Q: What surface does this minibinder cover on its target, phosphoribosylglycinamide formyltransferase from Acidobacteriota?

Target: MALSGQQLSSADARREELIEICAGLPEIVIEPAGETHLSLRIRKKIFSYYLFDHHGDGKIALCCKSNLNEQRRLVRDDPESFFVPAYLGSKGWIAIRLDLDEVDWSTVTELLRRAYQELAPRKLAALVDSAG

Starting binder: MKEERKLRVARRIAEQYLKYRRQQPDASPEEQRALAARYAGLAGLVFGFSPKNPEKREKAFAKFLEEYLKSQ

Predicted complex (target, then binder):
């Protein structure tokens, strides 16, 4: 099995896992951003980016809107998975690696839900809590 | 393998679409079409349909949704 073939298959799986999680967010809009990235938006507000192969390195990350306290805590507690994204980091966004062998999808879901709920209309945000 | 995963994700998309559609009993025809188009867009990302072909995306999603409902 070629490493590049396994890497491409894993990238498809990560992207599709993300889409599956996002299908549970009311009125979610996912759009391509360039050739390999996705933007995740609620109404007119982007709350997350999926970044594939951003520097030609084959790495996959999800950047989510958060806050500086949470950003610092996550990076401190698990620096292998979390990092401060360029540009958006000063605004409290957090990035999580999705290309590691063990991705904590429950944490990814929580990060996406929190970012979504901060920006979504109150009615839509409430549907995420009750729907699980 | 990757076909099974795509079908699993598409079924989840259909499930979520139907859930939210049922939560909007007073939605106008325009609002109903917008919801359907949004979820057809999600499904199109899974199956690789171009955003330049919204009619194709919507037809494919409607057909998938029909089959999903038969399988419930």

A: It covers a target helix bearing acidic Glu16 and Glu20 beside nonpolar Ile19 and Ala23, plus the following loop and strand. The binder's first helix supplies salt bridges, and its second mostly nonpolar packing. All structures and binding effects here are model predictions, not experimental findings. Each variant makes substitutions in the reference, the best binder so far.

Q: Binder Lys19 and Gln23 graze target Ala131 and Leu127, respectively. Does Lys19Asn+Gln23Trp weaken or strengthen the association?

A: It greatly weakens the predicted association. Neither new residue keeps a steady contact, and binder Val9 loses its packing on target Glu16. These small changes hardly explain the drop.

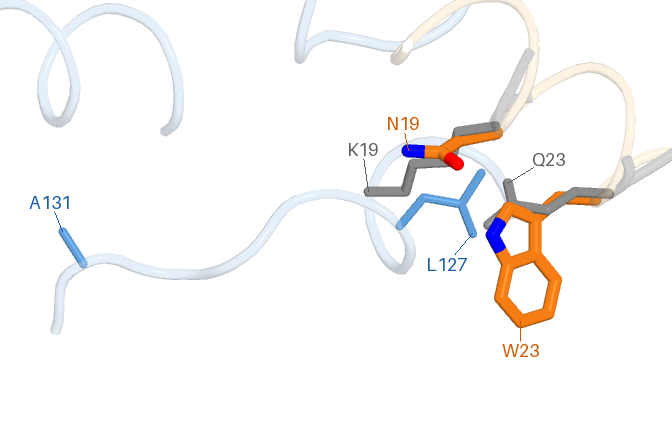
Lys19Asn+Gln23Trp near target Leu127 and Ala131, with old side chains gray, new ones orange and target residues blue. In every panel, a dashed line is a polar contact in that particular model; the text goes by what most predictions agree on, which may be fewer bonds.

Q: In the second helix, Arg38 lies against target Glu27 and Val29, and Leu42 against target Ile28 and Ile30. Would Arg38Val+Leu42Trp be expected to bind less well than the reference?

A: Yes, far weaker binding is predicted. No reliable bound arrangement emerges, perhaps because tryptophan is too bulky for leucine's place.

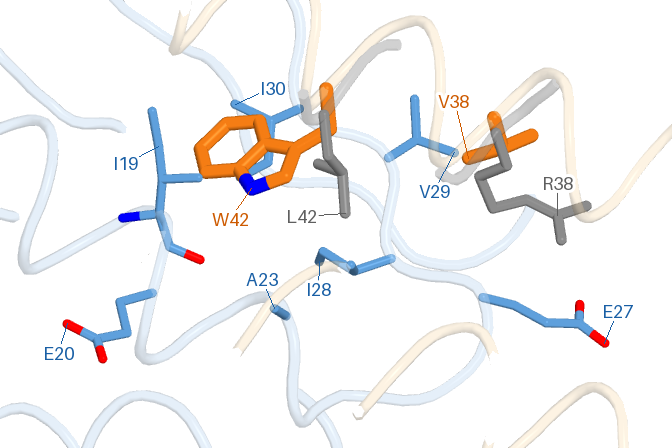
Arg38Val+Leu42Trp laid onto the reference pose, near target Glu27, Ile28, Val29 and Ile30.

Q: Binder Gln16 meets target Ala23 and Gly24, and binder Val46 meets target Ile19. Can I order Gln16Lys+Val46Asn without worrying about losing binding?

A: No, predicted binding drops sharply, and the binder's placement becomes uncertain. Polar asparagine may suit the target's isoleucine poorly, though the lysine could also contribute.

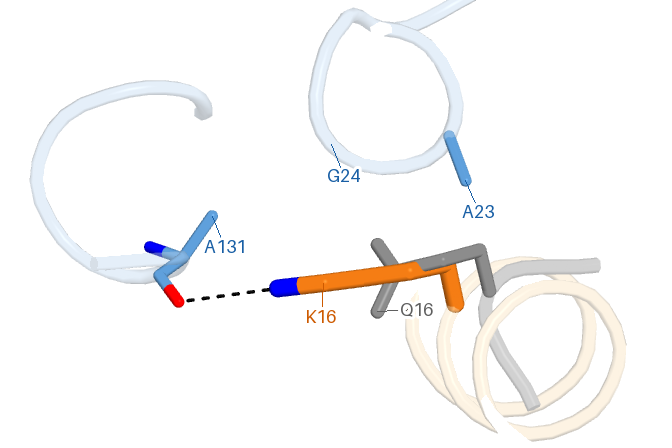
Gln16Lys near target Ala23, Gly24 and Ala131.

Q: Binder Tyr20 hydrogen-bonds to the target's Gly24 backbone and touches its Pro26 and Leu127. What does Tyr20His+Gln23Ala do to the association?

A: Predicted binding is about the same, so the starting design remains the reference. Histidine keeps only the contact with target Pro26, suggesting the hydrogen bond is dispensable. Binder Leu45 gains target Ile19, while binder Leu42 loses target Ile28.

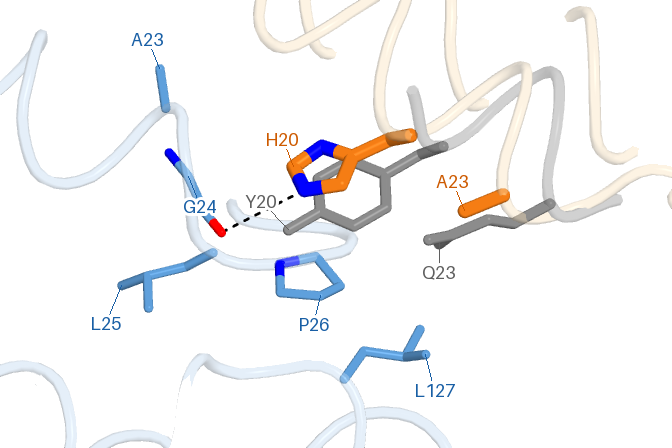
Tyr20His+Gln23Ala near target Gly24, Pro26 and Leu127.

Q: Binder Val9 rests on target Glu16 and Glu20, two turns from the binder's Gln16. Would Val9Ala+Gln16His be expected to bind less well?

A: Yes, weaker binding is predicted. Histidine retains target Ala23 and Gly24, but alanine only brushes the glutamates, and the second helix loses packing on target Ile28 and Val29. Looser packing may be the cost.

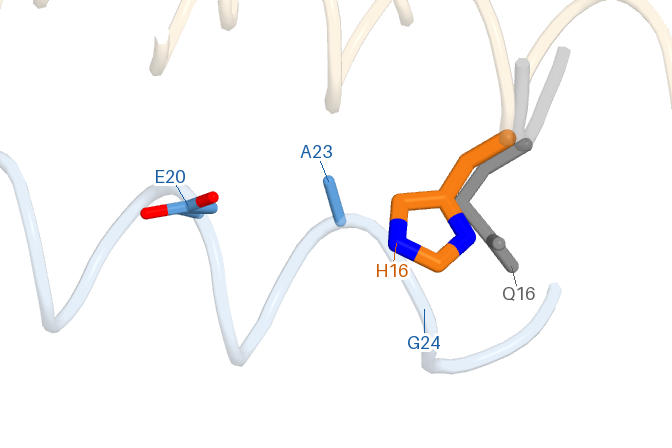
Gln16His near target Glu20, Ala23 and Gly24.

Q: Val9Thr+Gln16Ile+Ala60Val changes the same two positions, plus a third-helix residue with no steady target contact. Can I order it without losing binding?

A: Yes, binding is predicted to improve, and this becomes the reference. Ile16 sits on target Ala23, Thr9 skims the glutamates, and Val60 stays off the interface. Binder Val46 gains target Glu16, while binder Arg8 loses both its salt bridges. A nonpolar partner plausibly suits the alanine, but no substitution is tested alone.

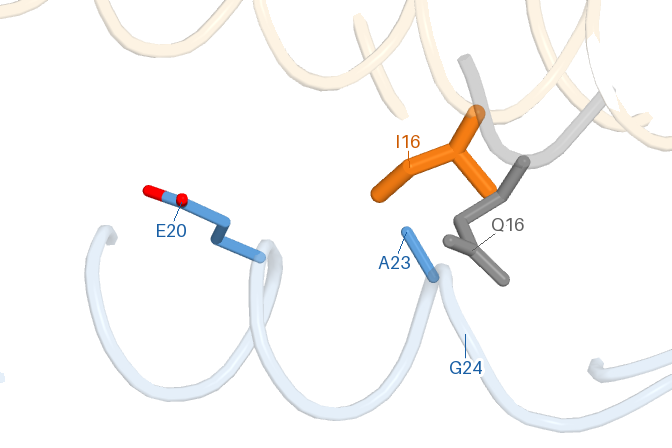
Gln16Ile near target Glu20, Ala23 and Gly24.

Q: Binder Arg12 forms a salt bridge with target Glu20. Binder Leu45 makes a backbone hydrogen bond to target Arg15 and covers target Ile30 and Pro32. Does Arg12Leu+Leu45Ile weaken or strengthen binding?

A: It weakens modelled binding severely, leaving no dependable pose. Leucine cannot replace the salt bridge, and isoleucine's branching near the backbone may fit poorly.

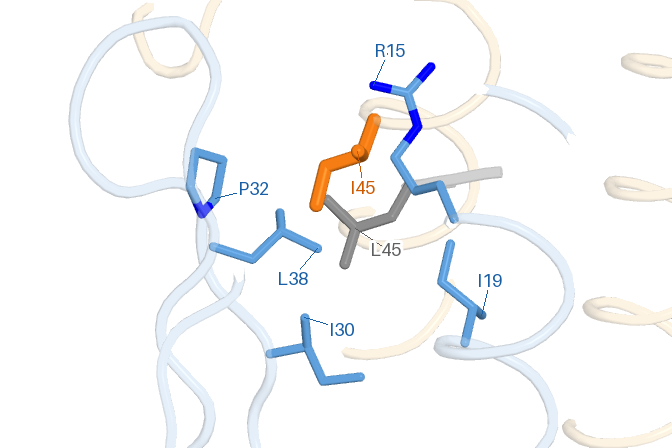
Leu45Ile near target Arg15, Ile30 and Pro32.

Q: Binder Tyr39 leans on target Ala23 and hydrogen-bonds to its backbone. Is weaker binding predicted for Arg12Met+Tyr20His+Tyr39Phe, which also changes the partners of target Glu20 and Gly24?

A: Yes, much weaker binding is predicted, with no trustworthy placement. Losing both the arginine's charge and the Tyr39 hydroxyl is a likely cause, since an earlier variant tolerates Tyr20His.

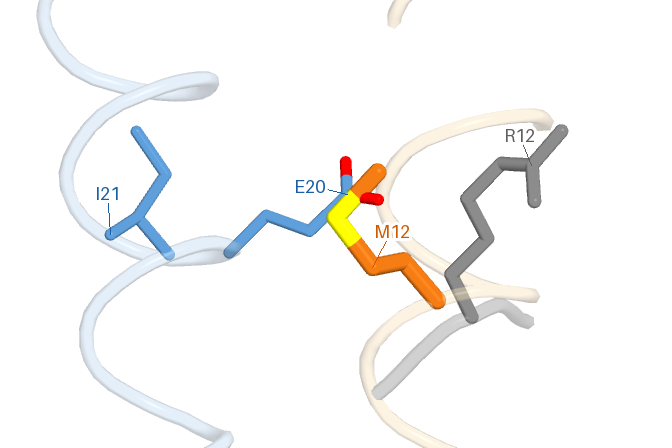
Arg12Met laid onto the reference pose, near target Glu20 and Ile21.

Q: Binder Leu42 now touches target Ile19, Ala23 and Ile30, and binder Val46 touches target Glu16 and Ile19. Can I order Leu42Tyr+Val46His and expect to keep binding?

A: No, computed binding falls steeply, and the complex is poorly defined. Two larger, more polar rings probably crowd this nonpolar patch.

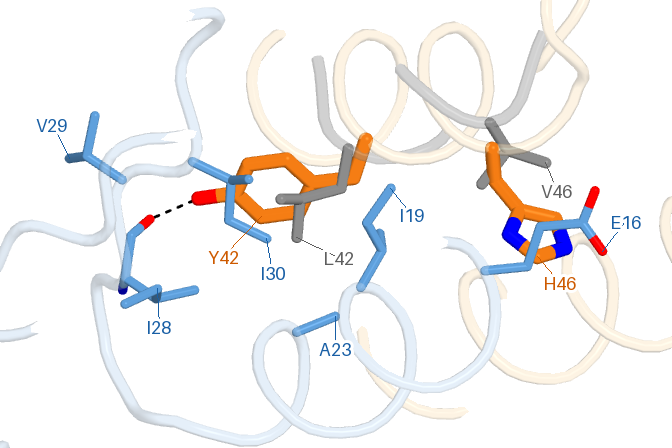
Leu42Tyr+Val46His near target Glu16, Ile19, Ala23 and Ile30.

Q: Which way does Tyr39His+Val46Leu move the association, given the old residues' contacts with target Ala23, Glu16 and Ile19?

A: Toward far weaker predicted binding, without a credible pose. A shorter ring at 39 and a longer side chain at 46 may each unseat the second helix.

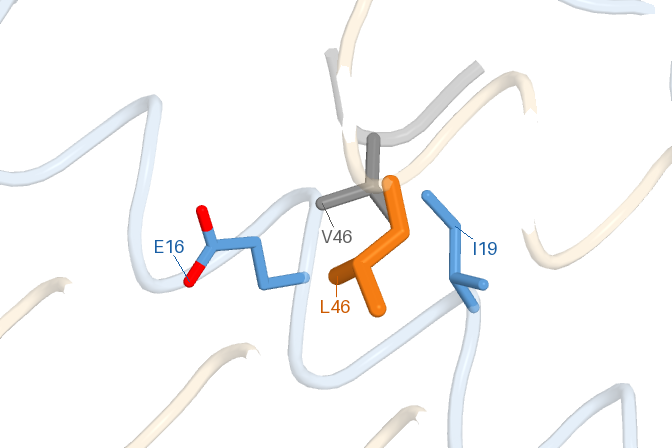
Val46Leu near target Glu16 and Ile19.

Q: Pro51, in a binder loop, joins Leu45 against target Pro32, while binder Tyr20 bonds to target Gly24. Would Tyr20Thr+Leu45His+Pro51Leu be expected to bind less well?

A: Yes, much less well in the prediction. His45 keeps leucine's contacts and even adds a hydrogen bond to the target's Ile30 backbone, but Thr20 and Leu51 disengage. Binder Lys6 also nears the like-charged target Arg15. These costs apparently outweigh the new bond.

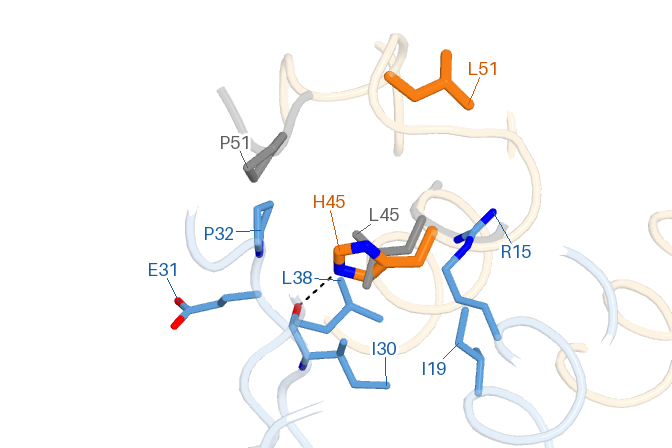
Leu45His+Pro51Leu near target Arg15, Ile30, Glu31 and Pro32.

Q: Neither Phe49 in the binder's loop nor Glu66 in its third helix steadily contacts the target. Can I order Phe49Leu+Glu66Lys without sacrificing binding?

A: Yes, modelled binding improves, making this the reference. Neither new residue engages the target, so contacts do not explain it. Added positive charge might complement the acidic surface.

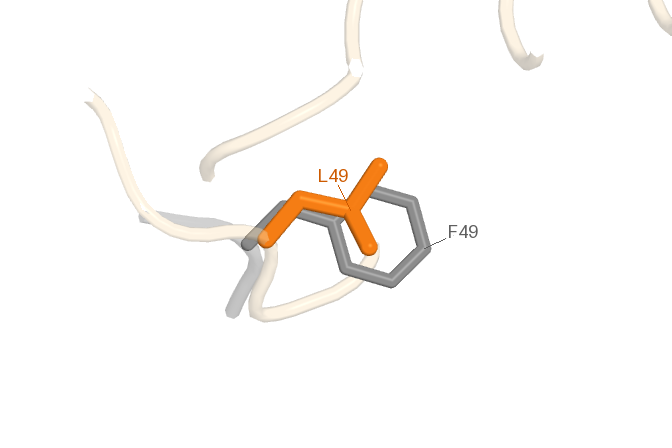
Phe49Leu, with no target residue close enough to draw.

Q: Binder Tyr20 touches and hydrogen-bonds to target Gly24, while binder Gln23 has no lasting contact. Does Tyr20Phe+Gln23Ala weaken or strengthen the association?

A: It strengthens the predicted association, and both substitutions enter the reference. Phe20 gives up the hydrogen bond and lies against target Gly24 and Pro26. Aromatic rings often pack well on proline, which may explain the gain, although Ala23 in the binder could contribute without touching the target.

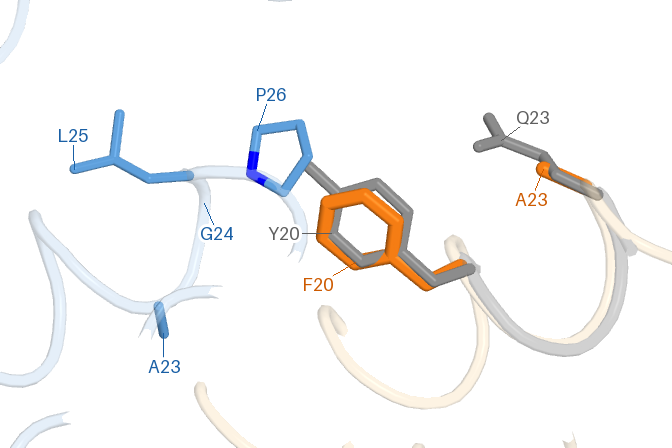
Tyr20Phe+Gln23Ala near target Gly24 and Pro26.

Q: Binder Arg21 has no steady target partner, whereas binder Tyr39 holds target Ala23. Would Arg21Leu+Tyr39His be expected to bind less well than the reference?

A: Yes, a large loss is predicted. His39 preserves the bond and packing, and the first helix gains contacts, but binder Leu45 and Pro51 both leave target Pro32. The binder may be tilting away from that edge.

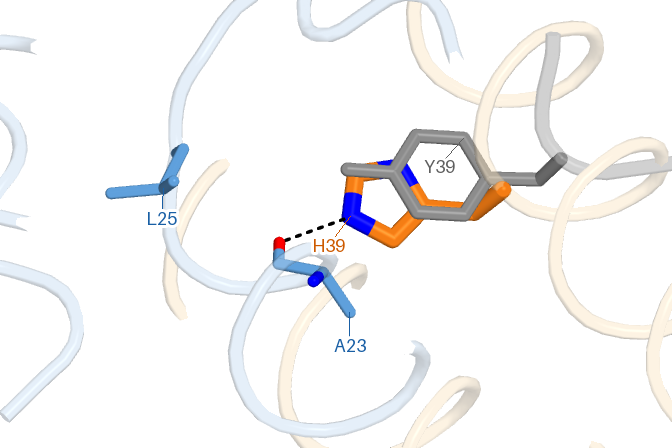
Tyr39His near target Ala23 and Leu25.

Q: Gln24Met+Tyr39His pairs that tyrosine substitution with one at a noncontacting loop position. Can I order it and keep binding?

A: No, predicted binding drops heavily. Met24 reaches target Leu127 and His39 holds target Ala23, yet both contacts with target Pro32 vanish again, along with binder Leu45's bond to target Arg15. A peripheral gain seems unable to compensate.

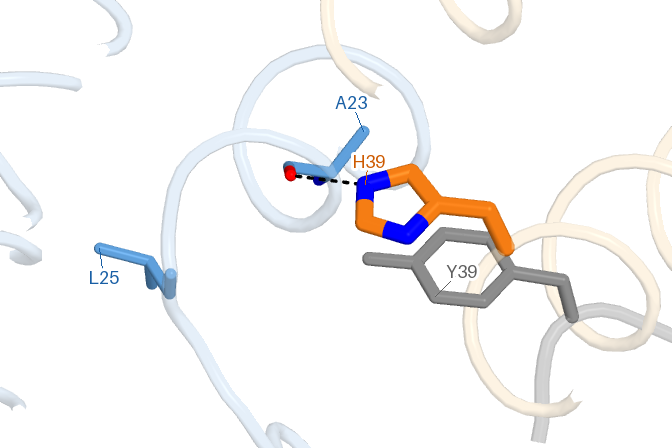
Tyr39His beside target Ala23 and Leu25.

Q: Binder Arg5 touches target Ala13 and pairs with target Glu16, and binder Ile13 grazes target Ile19 and Ala23. What does Arg5Ile+Ile13Trp+Phe20Trp, which also changes the ring on target Pro26, do to binding?

A: It greatly weakens computed binding, and no convincing complex forms. Removing a salt bridge while adding two bulky rings may dislodge the first helix.

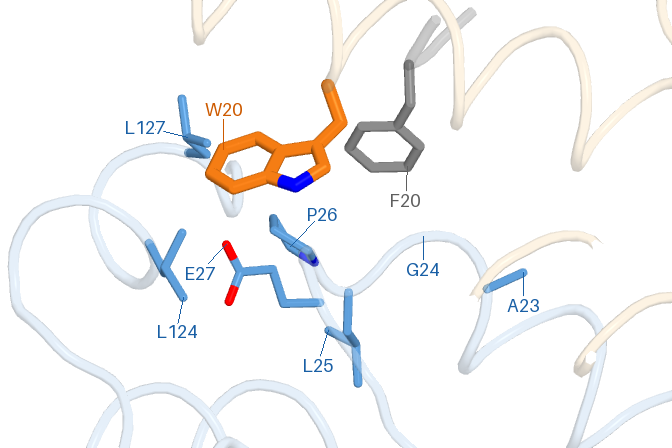
Phe20Trp near target Gly24, Pro26 and Leu127.

Q: Binder Pro29, in the second helix, lacks a steady target contact. Would Pro29Glu+Tyr39His, again replacing the tyrosine on target Ala23, be expected to bind less well?

A: Yes, far weaker binding is predicted. Glu29 makes no stable contact and His39 retains tyrosine's, but packing on target Pro32 disappears once more. The recurrence points to Tyr39His, though it never appears alone.

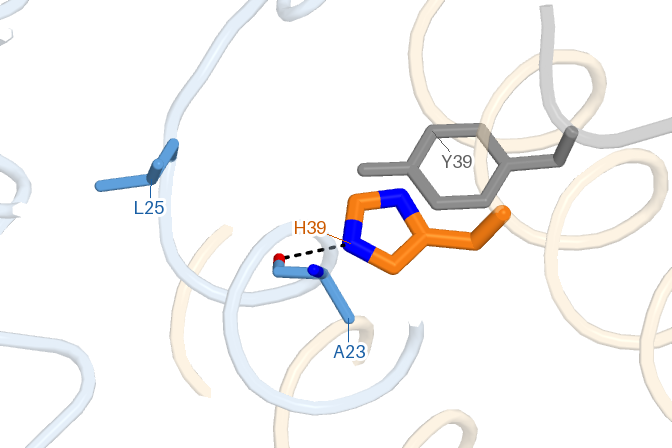
Tyr39His with target Ala23 and Leu25.

Q: Binder Tyr39 and Leu42 share target Ala23, and the leucine also reaches target Ile30. Can I order Tyr39His+Leu42Asn without losing binding?

A: No, a large drop is predicted, with the pose unresolved. Both replacements are more polar and probably erode the central packing.

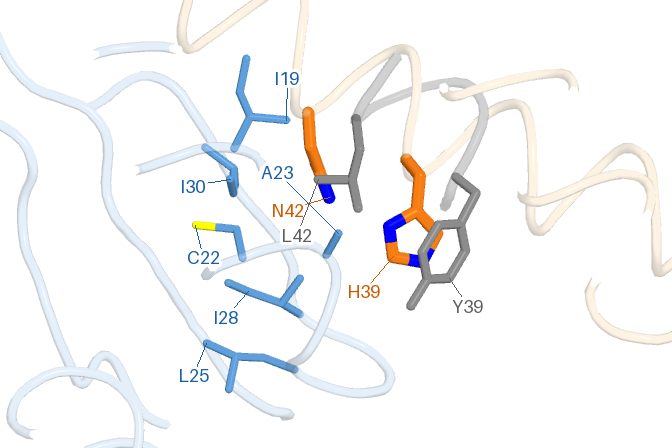
Tyr39His+Leu42Asn near target Ile19, Ala23, Ile28 and Ile30.

Q: Binder Arg38 now rests on target Glu27 and Ile28, with binder Ile13 still near target Ile19 and binder Phe20 on target Pro26. Does Ile13Lys+Phe20Val+Arg38Asn weaken or strengthen the association?

A: It weakens the modelled association greatly, leaving no reliable placement. Shorter side chains may uncover the target's loop, while lysine brings charge beside a nonpolar patch.

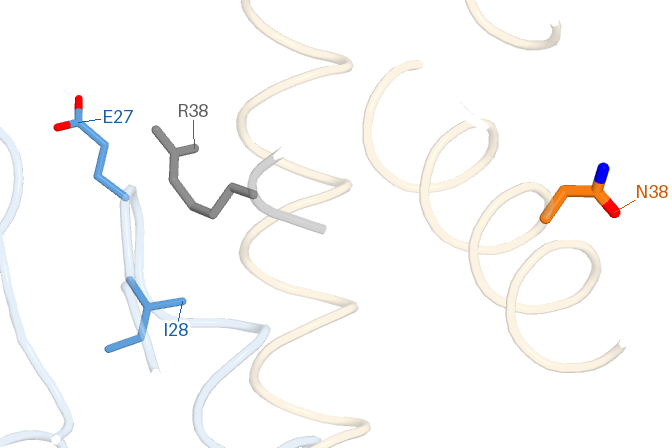
Arg38Asn laid onto the reference pose, near target Glu27 and Ile28.

Q: Which design is best overall?

A: The one carrying Val9Thr+Gln16Ile+Tyr20Phe+Gln23Ala+Phe49Leu+Ala60Val+Glu66Lys. It is predicted to bind far better than the start, with a confidently modelled interface.

Final binder: MKEERKLRTARRIAEIYLKFRRAQPDASPEEQRALAARYAGLAGLVFGLSPKNPEKREKVFAKFLKEYLKSQ

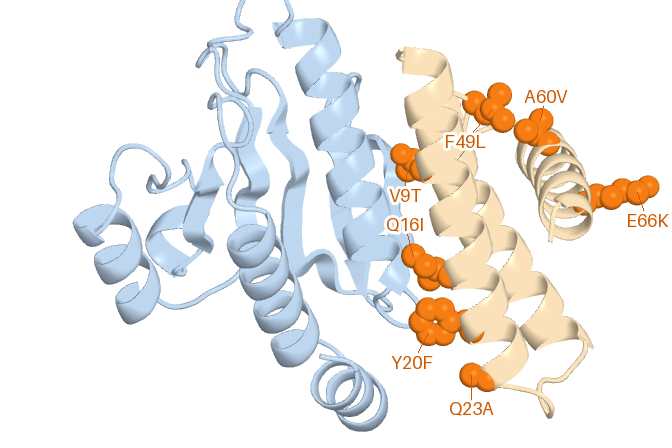
The final complex, with the target pale blue, the binder pale orange and side chains that differ from the start as orange spheres.

Q: What does this target want from a binder?

A: The predictions favor positive side chains at binder positions 5, 6 and 12, facing target Glu16 and Glu20. Further along that helix, they favor nonpolar packing, with Ile16 on target Ala23 and Phe20 on target Gly24 and Pro26.

On the second helix, they favor long Arg38 against the target's loop, Tyr39 bonded to the target's Ala23 backbone, and aliphatic Leu42, Leu45 and Val46 over target Ile19, Ile30 and Pro32, supported by binder Pro51.

Because substitutions come in groups, individual preferences remain inferences. The predictions argue against removing the charge at binder position 5 or 12, putting histidine at 39, or placing bulkier or polar residues at 42, 45 and 46. They also disfavor trading packing on target Pro32 for new contacts at the rim.